# A helical minibinder against a bacterial winged helix-turn-helix regulator

The starting design is an 81-residue minibinder that lays two helices against a bacterial winged helix-turn-helix transcriptional regulator. Both follow a long helical stretch of the target, and the second also reaches helices near the target's N-terminus. Nothing here is measured in a lab: the structures and the effect of every mutation are computational predictions.

Target sequence: MGAVARVDRVFDALGDPGRRALVATVAARGSATATELAAELPVTRQAVAKQLGVLMDAGLLQPTRVGRETRYRVTPEPFDDAAAWLVEMGARWDERLAALGRSLTRARASTSSVGVLQHRRTRGKPARPDDGAASGA

Starting binder: SRIIREAERFEREARRSRARFQVALENAVRALREARRHPGSGEAMLDLLTRLGELVEAGARLEALEPALHRHIRDLDEEAS

Predicted starting complex, target first:
Amino acid sequence: MGAVARVDRVFDALGDPGRRALVATVAARGSATATELAAELPVTRQAVAKQLGVLMDAGLLQPTRVGRETRYRVTPEPFDDAAAWLVEMGARWDERLAALGRSLTRARASTSSVGVLQHRRTRGKPARPDDGAASGA
Amino acid sequence: SRIIREAERFEREARRSRARFQVALENAVRALREARRHPGSGEAMLDLLTRLGELVEAGARLEALEPALHRHIRDLDEEAS
Repeated sequence: MGAVARVDRVFDALGDPGRRALVATVAARGSATATELAAELPVTRQAVAKQLGVLMDAGLLQPTRVGRETRYRVTPEPFDDAAAWLVEMGARWDERLAALGRSLTRARASTSSVGVLQHRRTRGKPARPDDGAASGA
Repeated sequence: SRIIREAERFEREARRSRARFQVALENAVRALREARRHPGSGEAMLDLLTRLGELVEAGARLEALEPALHRHIRDLDEEAS
């Protein structure tokens, strides 16, 4: 998935409320020209043109020539890529949090006083960081 | 120990952030279903795009925790060794 830069552009494009309103307006009409969008939204024609550029770079809008006009339509495919990446990120974080939990469990066991009057016979695990389980390899 | 307490606090923060991300994801899915049910509705599309913006923000907040996650794991593993 060479989509990291594309996913970032989608995130940037959807982070702005004005760009979300512009996309919603195009969707509601089915398609729209820049002139139609400038007429419906409280933005200048220049601002519309800039925002259309950002949305096209993210692949969220596609231009189509209809007669002498350029009409823009919403294209959902880059959103699908971004959504898939977000689902995978959630799963990756579940794994990361599980790893943190395992590290916490090990650290608590080595220094824990739970179920022991003062301490677990000793002051915890041996204090040789360089000869921990990894150094044994 | 301070290392353990700090990591426990971080774990709670990170799990809250992950949970917020999950809620944002579920909200976006629900909004998508509504937008598909009403394909000409600008309100449904605006709601979907708003939920997507919230989902992106929640994802960015979660990802921002990654460097701290690695530090806490490293510190904990050293404490246990």

Mutations always refer to the binder. Each mutant is built on and compared with the current lead, initially the starting design.

## Along the second helix

With p.Leu69Trp + p.Ser81Ile, the modelled interface is essentially unchanged. Like the leucine, Trp69 lies against target Trp93, Arg96 and Leu100, and its added hydrogen bond to the Arg96 backbone brings no evident gain. Binder position 81 makes no lasting contact as either residue.

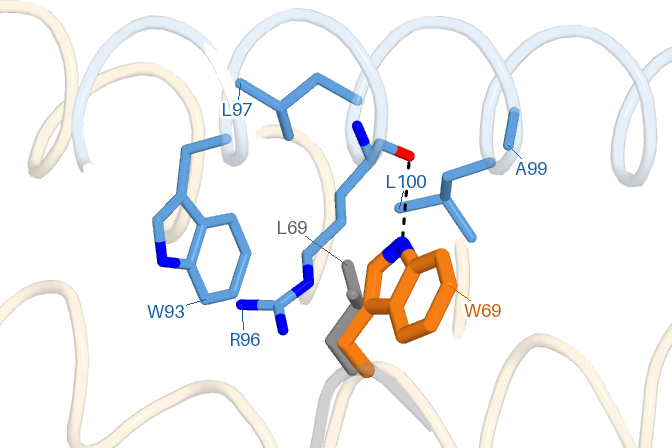
Mutation p.Leu69Trp beside target Trp93, Arg96 and Leu100, with the old side chain gray, the new one orange and target residues blue. Here and below, any dashes link polar atoms that lie close in one sampled model; a bond that most other predictions lack is treated as absent in the text.

The mutation p.Leu55Ala improves the modelled interface greatly and gives a new lead. Leu55 rests on target Leu86, which alanine only grazes, while binder Leu52 gains contact with target Ala82. Trimming a hydrophobic contact usually costs something, so the leucine may be crowding this spot and keeping the helix from settling.

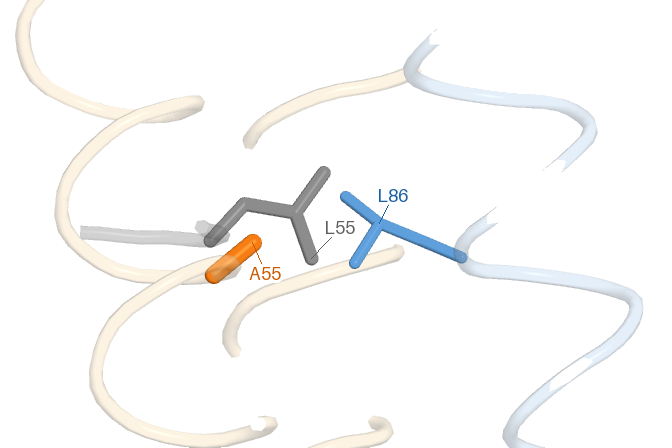
Mutation p.Leu55Ala opposite target Leu86.

Trying p.Ile73Gln makes little difference. The isoleucine's packing against target Ala99 and Leu100 gives way to a hydrogen bond with target Ser103. Elsewhere, binder Arg15 gains a hydrogen bond to the backbone of target Leu97, and binder Leu76 loses target Ala107. The gains and losses may simply cancel.

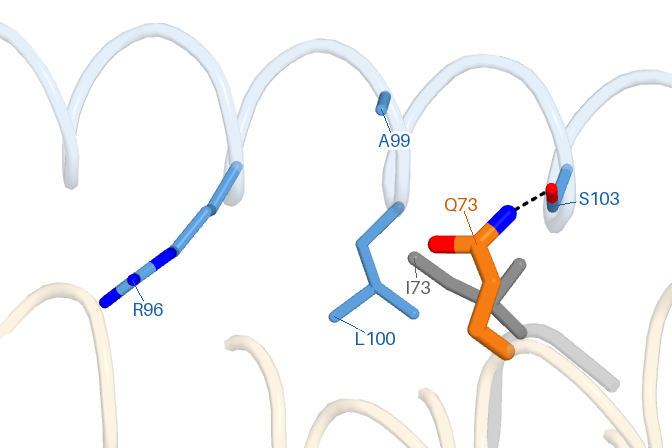
Mutation p.Ile73Gln near target Ala99, Leu100 and Ser103.

The modelled interface improves with p.Val29Leu + p.Leu49Thr, and both join Ala55 in the current lead. Leu29 reaches target Val87, whereas the shorter valine has no stable partner. Thr49 keeps the leucine's contacts with target Leu14, Arg20 and Phe79 but lets go of Val23. Binder Val56 also picks up target Leu86, while binder Leu32 and Leu52 lose target Phe79 and Ala82, respectively. Extra reach at 29 or less bulk at 49 could be responsible, and the pair does not separate them.

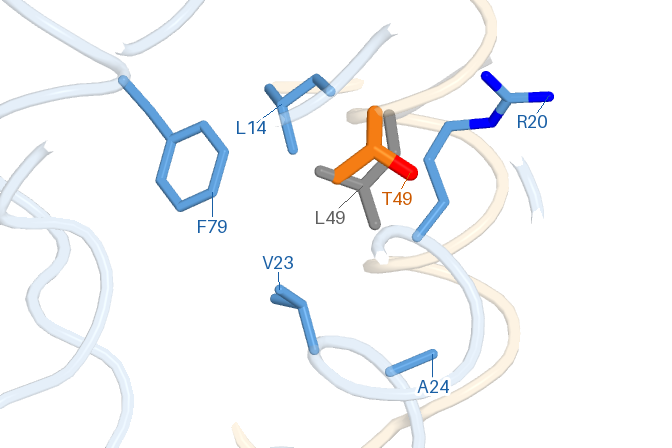
Mutation p.Leu49Thr among target Leu14, Arg20, Val23 and Phe79.

## Facing the target's long helical stretch

After p.Asp77Asn, the modelled interface holds level. Aspartate hydrogen-bonds to target Ser103 and forms a salt bridge with target Arg106, while asparagine hydrogen-bonds to both. A formal charge seems unnecessary here.

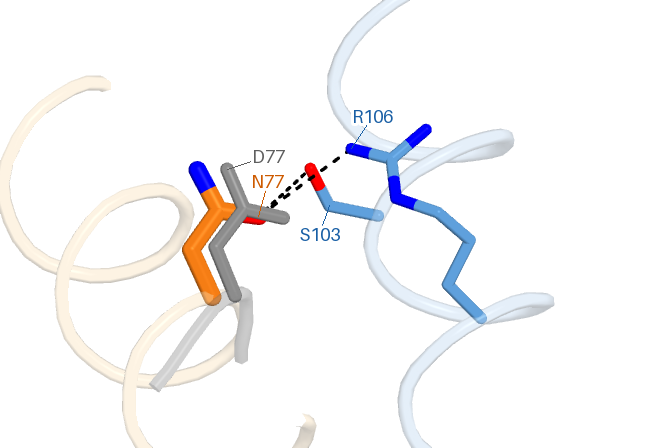
Mutation p.Asp77Asn with target Ser103 and Arg106.

No appreciable change follows p.Ala7Phe. In the current lead, alanine only brushes target Leu104, whereas the ring covers target Leu100, Ser103 and Leu104. However, binder Glu11 loses both of those leucines and binder Ile4 loses target Arg108, so the ring appears mostly to take over surface already in use.

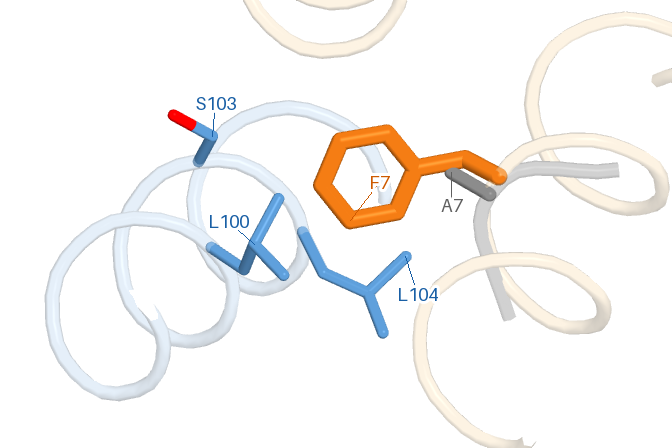
Mutation p.Ala7Phe beside target Leu100, Ser103 and Leu104.

The double mutant p.Leu29Lys + p.Ile73Leu comes out about even with the current lead. Lys29 retains little of the contact with target Val87, and Leu73 keeps target Leu100 but drops Ala99. Other contacts shift in both directions. This suggests that packing from binder position 29 is dispensable, although the second mutation clouds the reading.

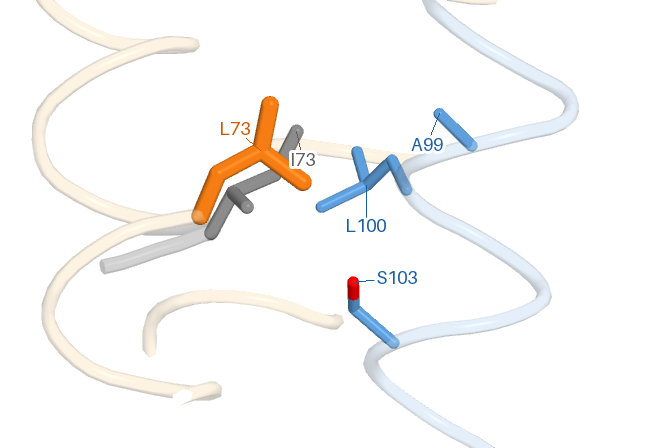
Mutation p.Ile73Leu near target Ala99, Leu100 and Ser103.

With p.Phe10Trp, the modelled interface neither improves nor deteriorates noticeably. Either aromatic sits against target Leu100, and the larger ring finds no additional partner.

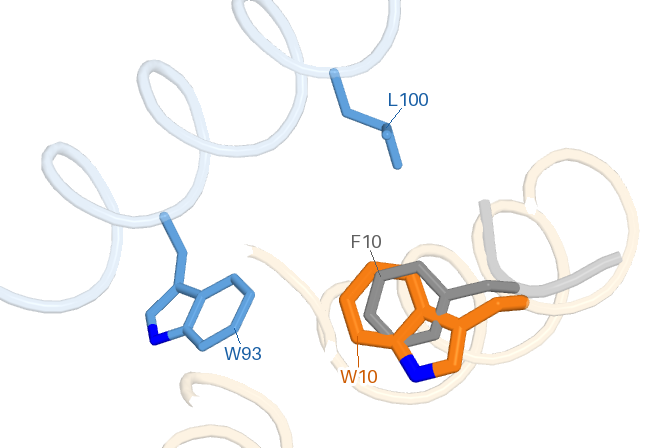
Mutation p.Phe10Trp with target Trp93 and Leu100.

Reversing two charges through p.Glu66Arg + p.Asp77Arg leaves the modelled interface about as good as before. Arg66 still lies along target Trp93 and Arg96, but the salt bridge to Arg96 becomes a close approach of like charges. Arg77 gives up target Ser103 and Arg106, and binder Glu63 loses its bridge to target Arg92. Binder Arg15 gains a backbone hydrogen bond to target Leu97, yet the contacts do not really explain why so much loss is tolerated.

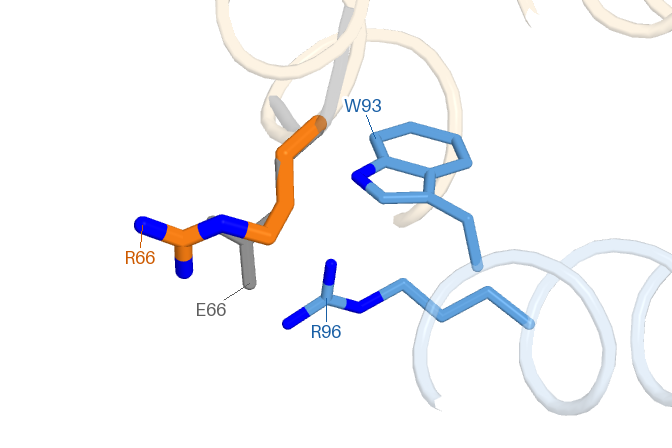
Mutation p.Glu66Arg next to target Trp93 and Arg96.

The p.Arg15Thr mutant roughly ties with the current lead. Arginine's long side chain leans on target Leu97, which threonine scarcely reaches, so this contact probably contributes little.

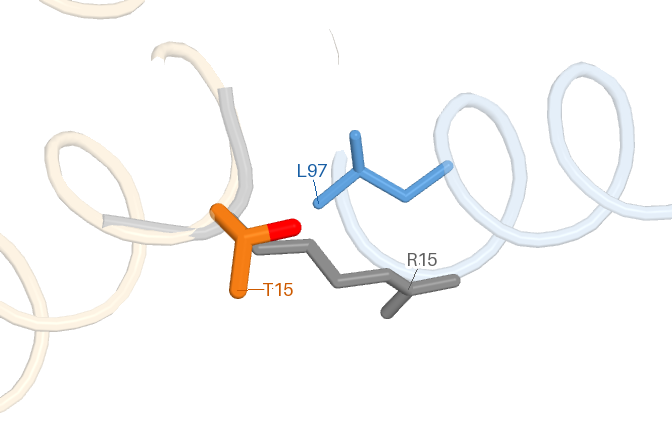
Mutation p.Arg15Thr opposite target Leu97.

## The ends of the interface and the target's Trp93 patch

The modelled interface deteriorates with p.Met45Gln + p.Glu79Leu. Met45 contacts target Val23, Ala24, Ala27 and Phe79, and glutamine keeps all but Phe79. Binder position 79 only skims the target around Ala107 and Ser110 in either form. Putting a polar amide into a hydrophobic patch is a plausible cause, but neither mutation is tested alone.

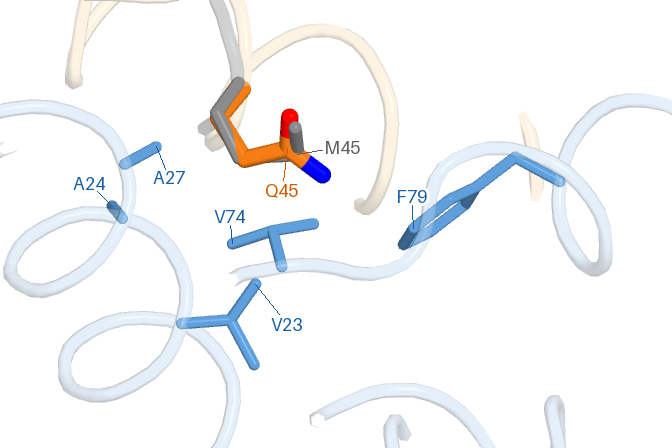
Mutation p.Met45Gln among target Val23, Ala24, Ala27 and Phe79.

Near the binder's N-terminus, p.Ile4Val has no clear effect. Isoleucine packs against target Ala107 and Arg108, while valine, one carbon smaller, makes only glancing contact. Close packing at this end appears optional.

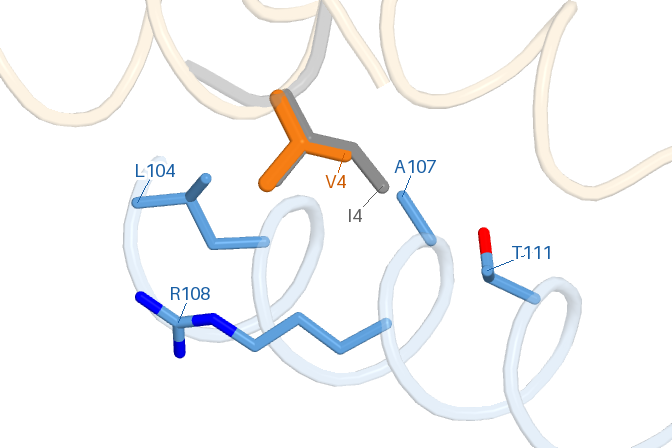
Mutation p.Ile4Val near target Leu104, Ala107 and Arg108.

For p.Leu69Val, the result is also about even. Valine keeps target Trp93 but loses Arg96 and Leu100, as binder Ile73 gains target Ser103 and binder Arg15 bonds to the target Leu97 backbone. Together with the earlier tryptophan mutant, this suggests that position 69 accepts a range of hydrophobic sizes.

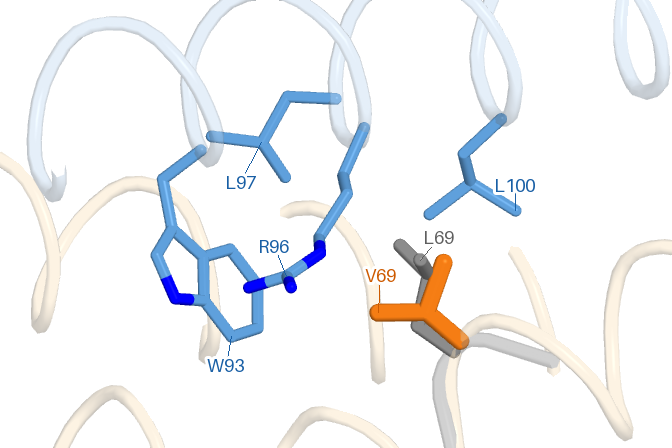
Mutation p.Leu69Val beside target Trp93, Arg96 and Leu100.

## Around target Phe11, Ala24 and Phe79

Introducing p.Leu52Phe makes the modelled interface deteriorate. In the current lead, Leu52 sits lightly against target Leu14, Phe79, Ala82 and Leu86. Phenylalanine presses onto target Phe79, Ala82, Ala83 and Leu86, while binder Val56 loses Leu86. Despite its fuller contacts, the rigid ring may act as a wedge that disturbs the surrounding fit.

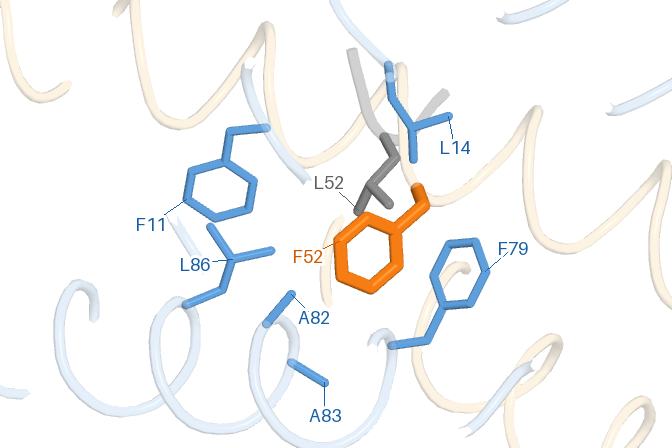
Mutation p.Leu52Phe among target Phe79, Ala82, Ala83 and Leu86.

With p.Val56Gly, the modelled interface improves, and this mutant becomes the current lead. Valine lies against target Phe11 and Leu86, which glycine hardly meets. Its binder neighbours gain instead: Thr49 reaches target Val23, Thr50 hydrogen-bonds to target Arg20, and Leu52 settles on target Phe11. Glycine normally costs helix stability, but removing the side chain probably allows a closer fit here.

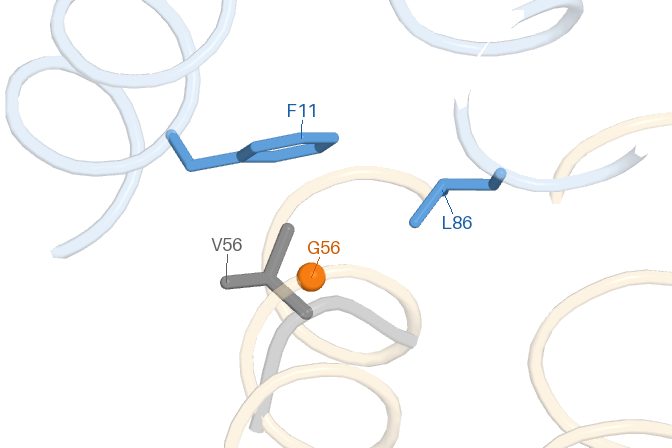
Mutation p.Val56Gly facing target Phe11 and Leu86.

Adding a methyl group through p.Gly42Ala changes little, so the current lead stands. Glycine is only marginally in touch with target Ala24 and Ala28. Alanine packs against Ala24, but binder Leu46 loses that same partner, which looks like an even trade.

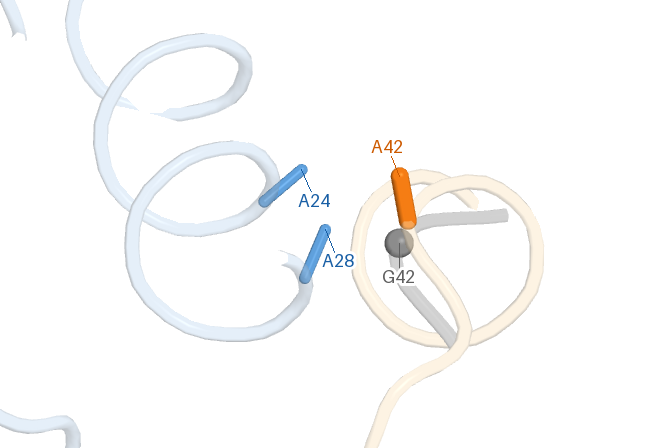
Mutation p.Gly42Ala near target Ala24 and Ala28.

## The interface as a whole

The best design carries p.Val29Leu + p.Leu49Thr + p.Leu55Ala + p.Val56Gly. Its modelled interface improves greatly on that of the starting design and is predicted with confidence.

Final binder: SRIIREAERFEREARRSRARFQVALENALRALREARRHPGSGEAMLDLTTRLGEAGEAGARLEALEPALHRHIRDLDEEAS

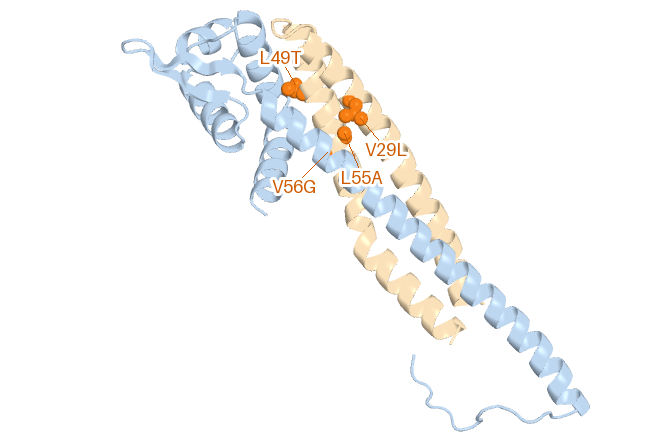
The final complex, with the target pale blue, the binder pale orange and side chains that differ from the start as orange spheres.

The predictions favor a hydrophobic face running along the target's long helical stretch. Binder Phe21 and Leu25 cover target Leu86, binder Leu62, Leu65 and Leu69 gather around target Trp93, and binder Phe10, Ile73 and Leu76 meet target Leu100 or Leu104. Salt bridges border this face, with binder Arg18 and Arg36 pairing with target Asp94 and Asp80, and binder Glu8, Glu63, Glu66 and Asp77 meeting target arginines. The charges at 66 and 77 appear negotiable, and larger aromatics at binder positions 7, 10 and 69 bring no predicted benefit.

The most sensitive region appears to be binder positions 45 to 56, opposite target Phe11, Leu14, Val23, Phe79 and Leu86. Here the predictions favor very small residues at 55 and 56, and leucine over phenylalanine at 52. On the weaker evidence of paired mutations, they also favor hydrophobic methionine at 45, and compact threonine at 49 alongside leucine at 29, although Leu29 has no firm target contact in the final model. They argue against adding bulk at the centre of this patch, even when it creates contacts, and possibly against a polar side chain at 45.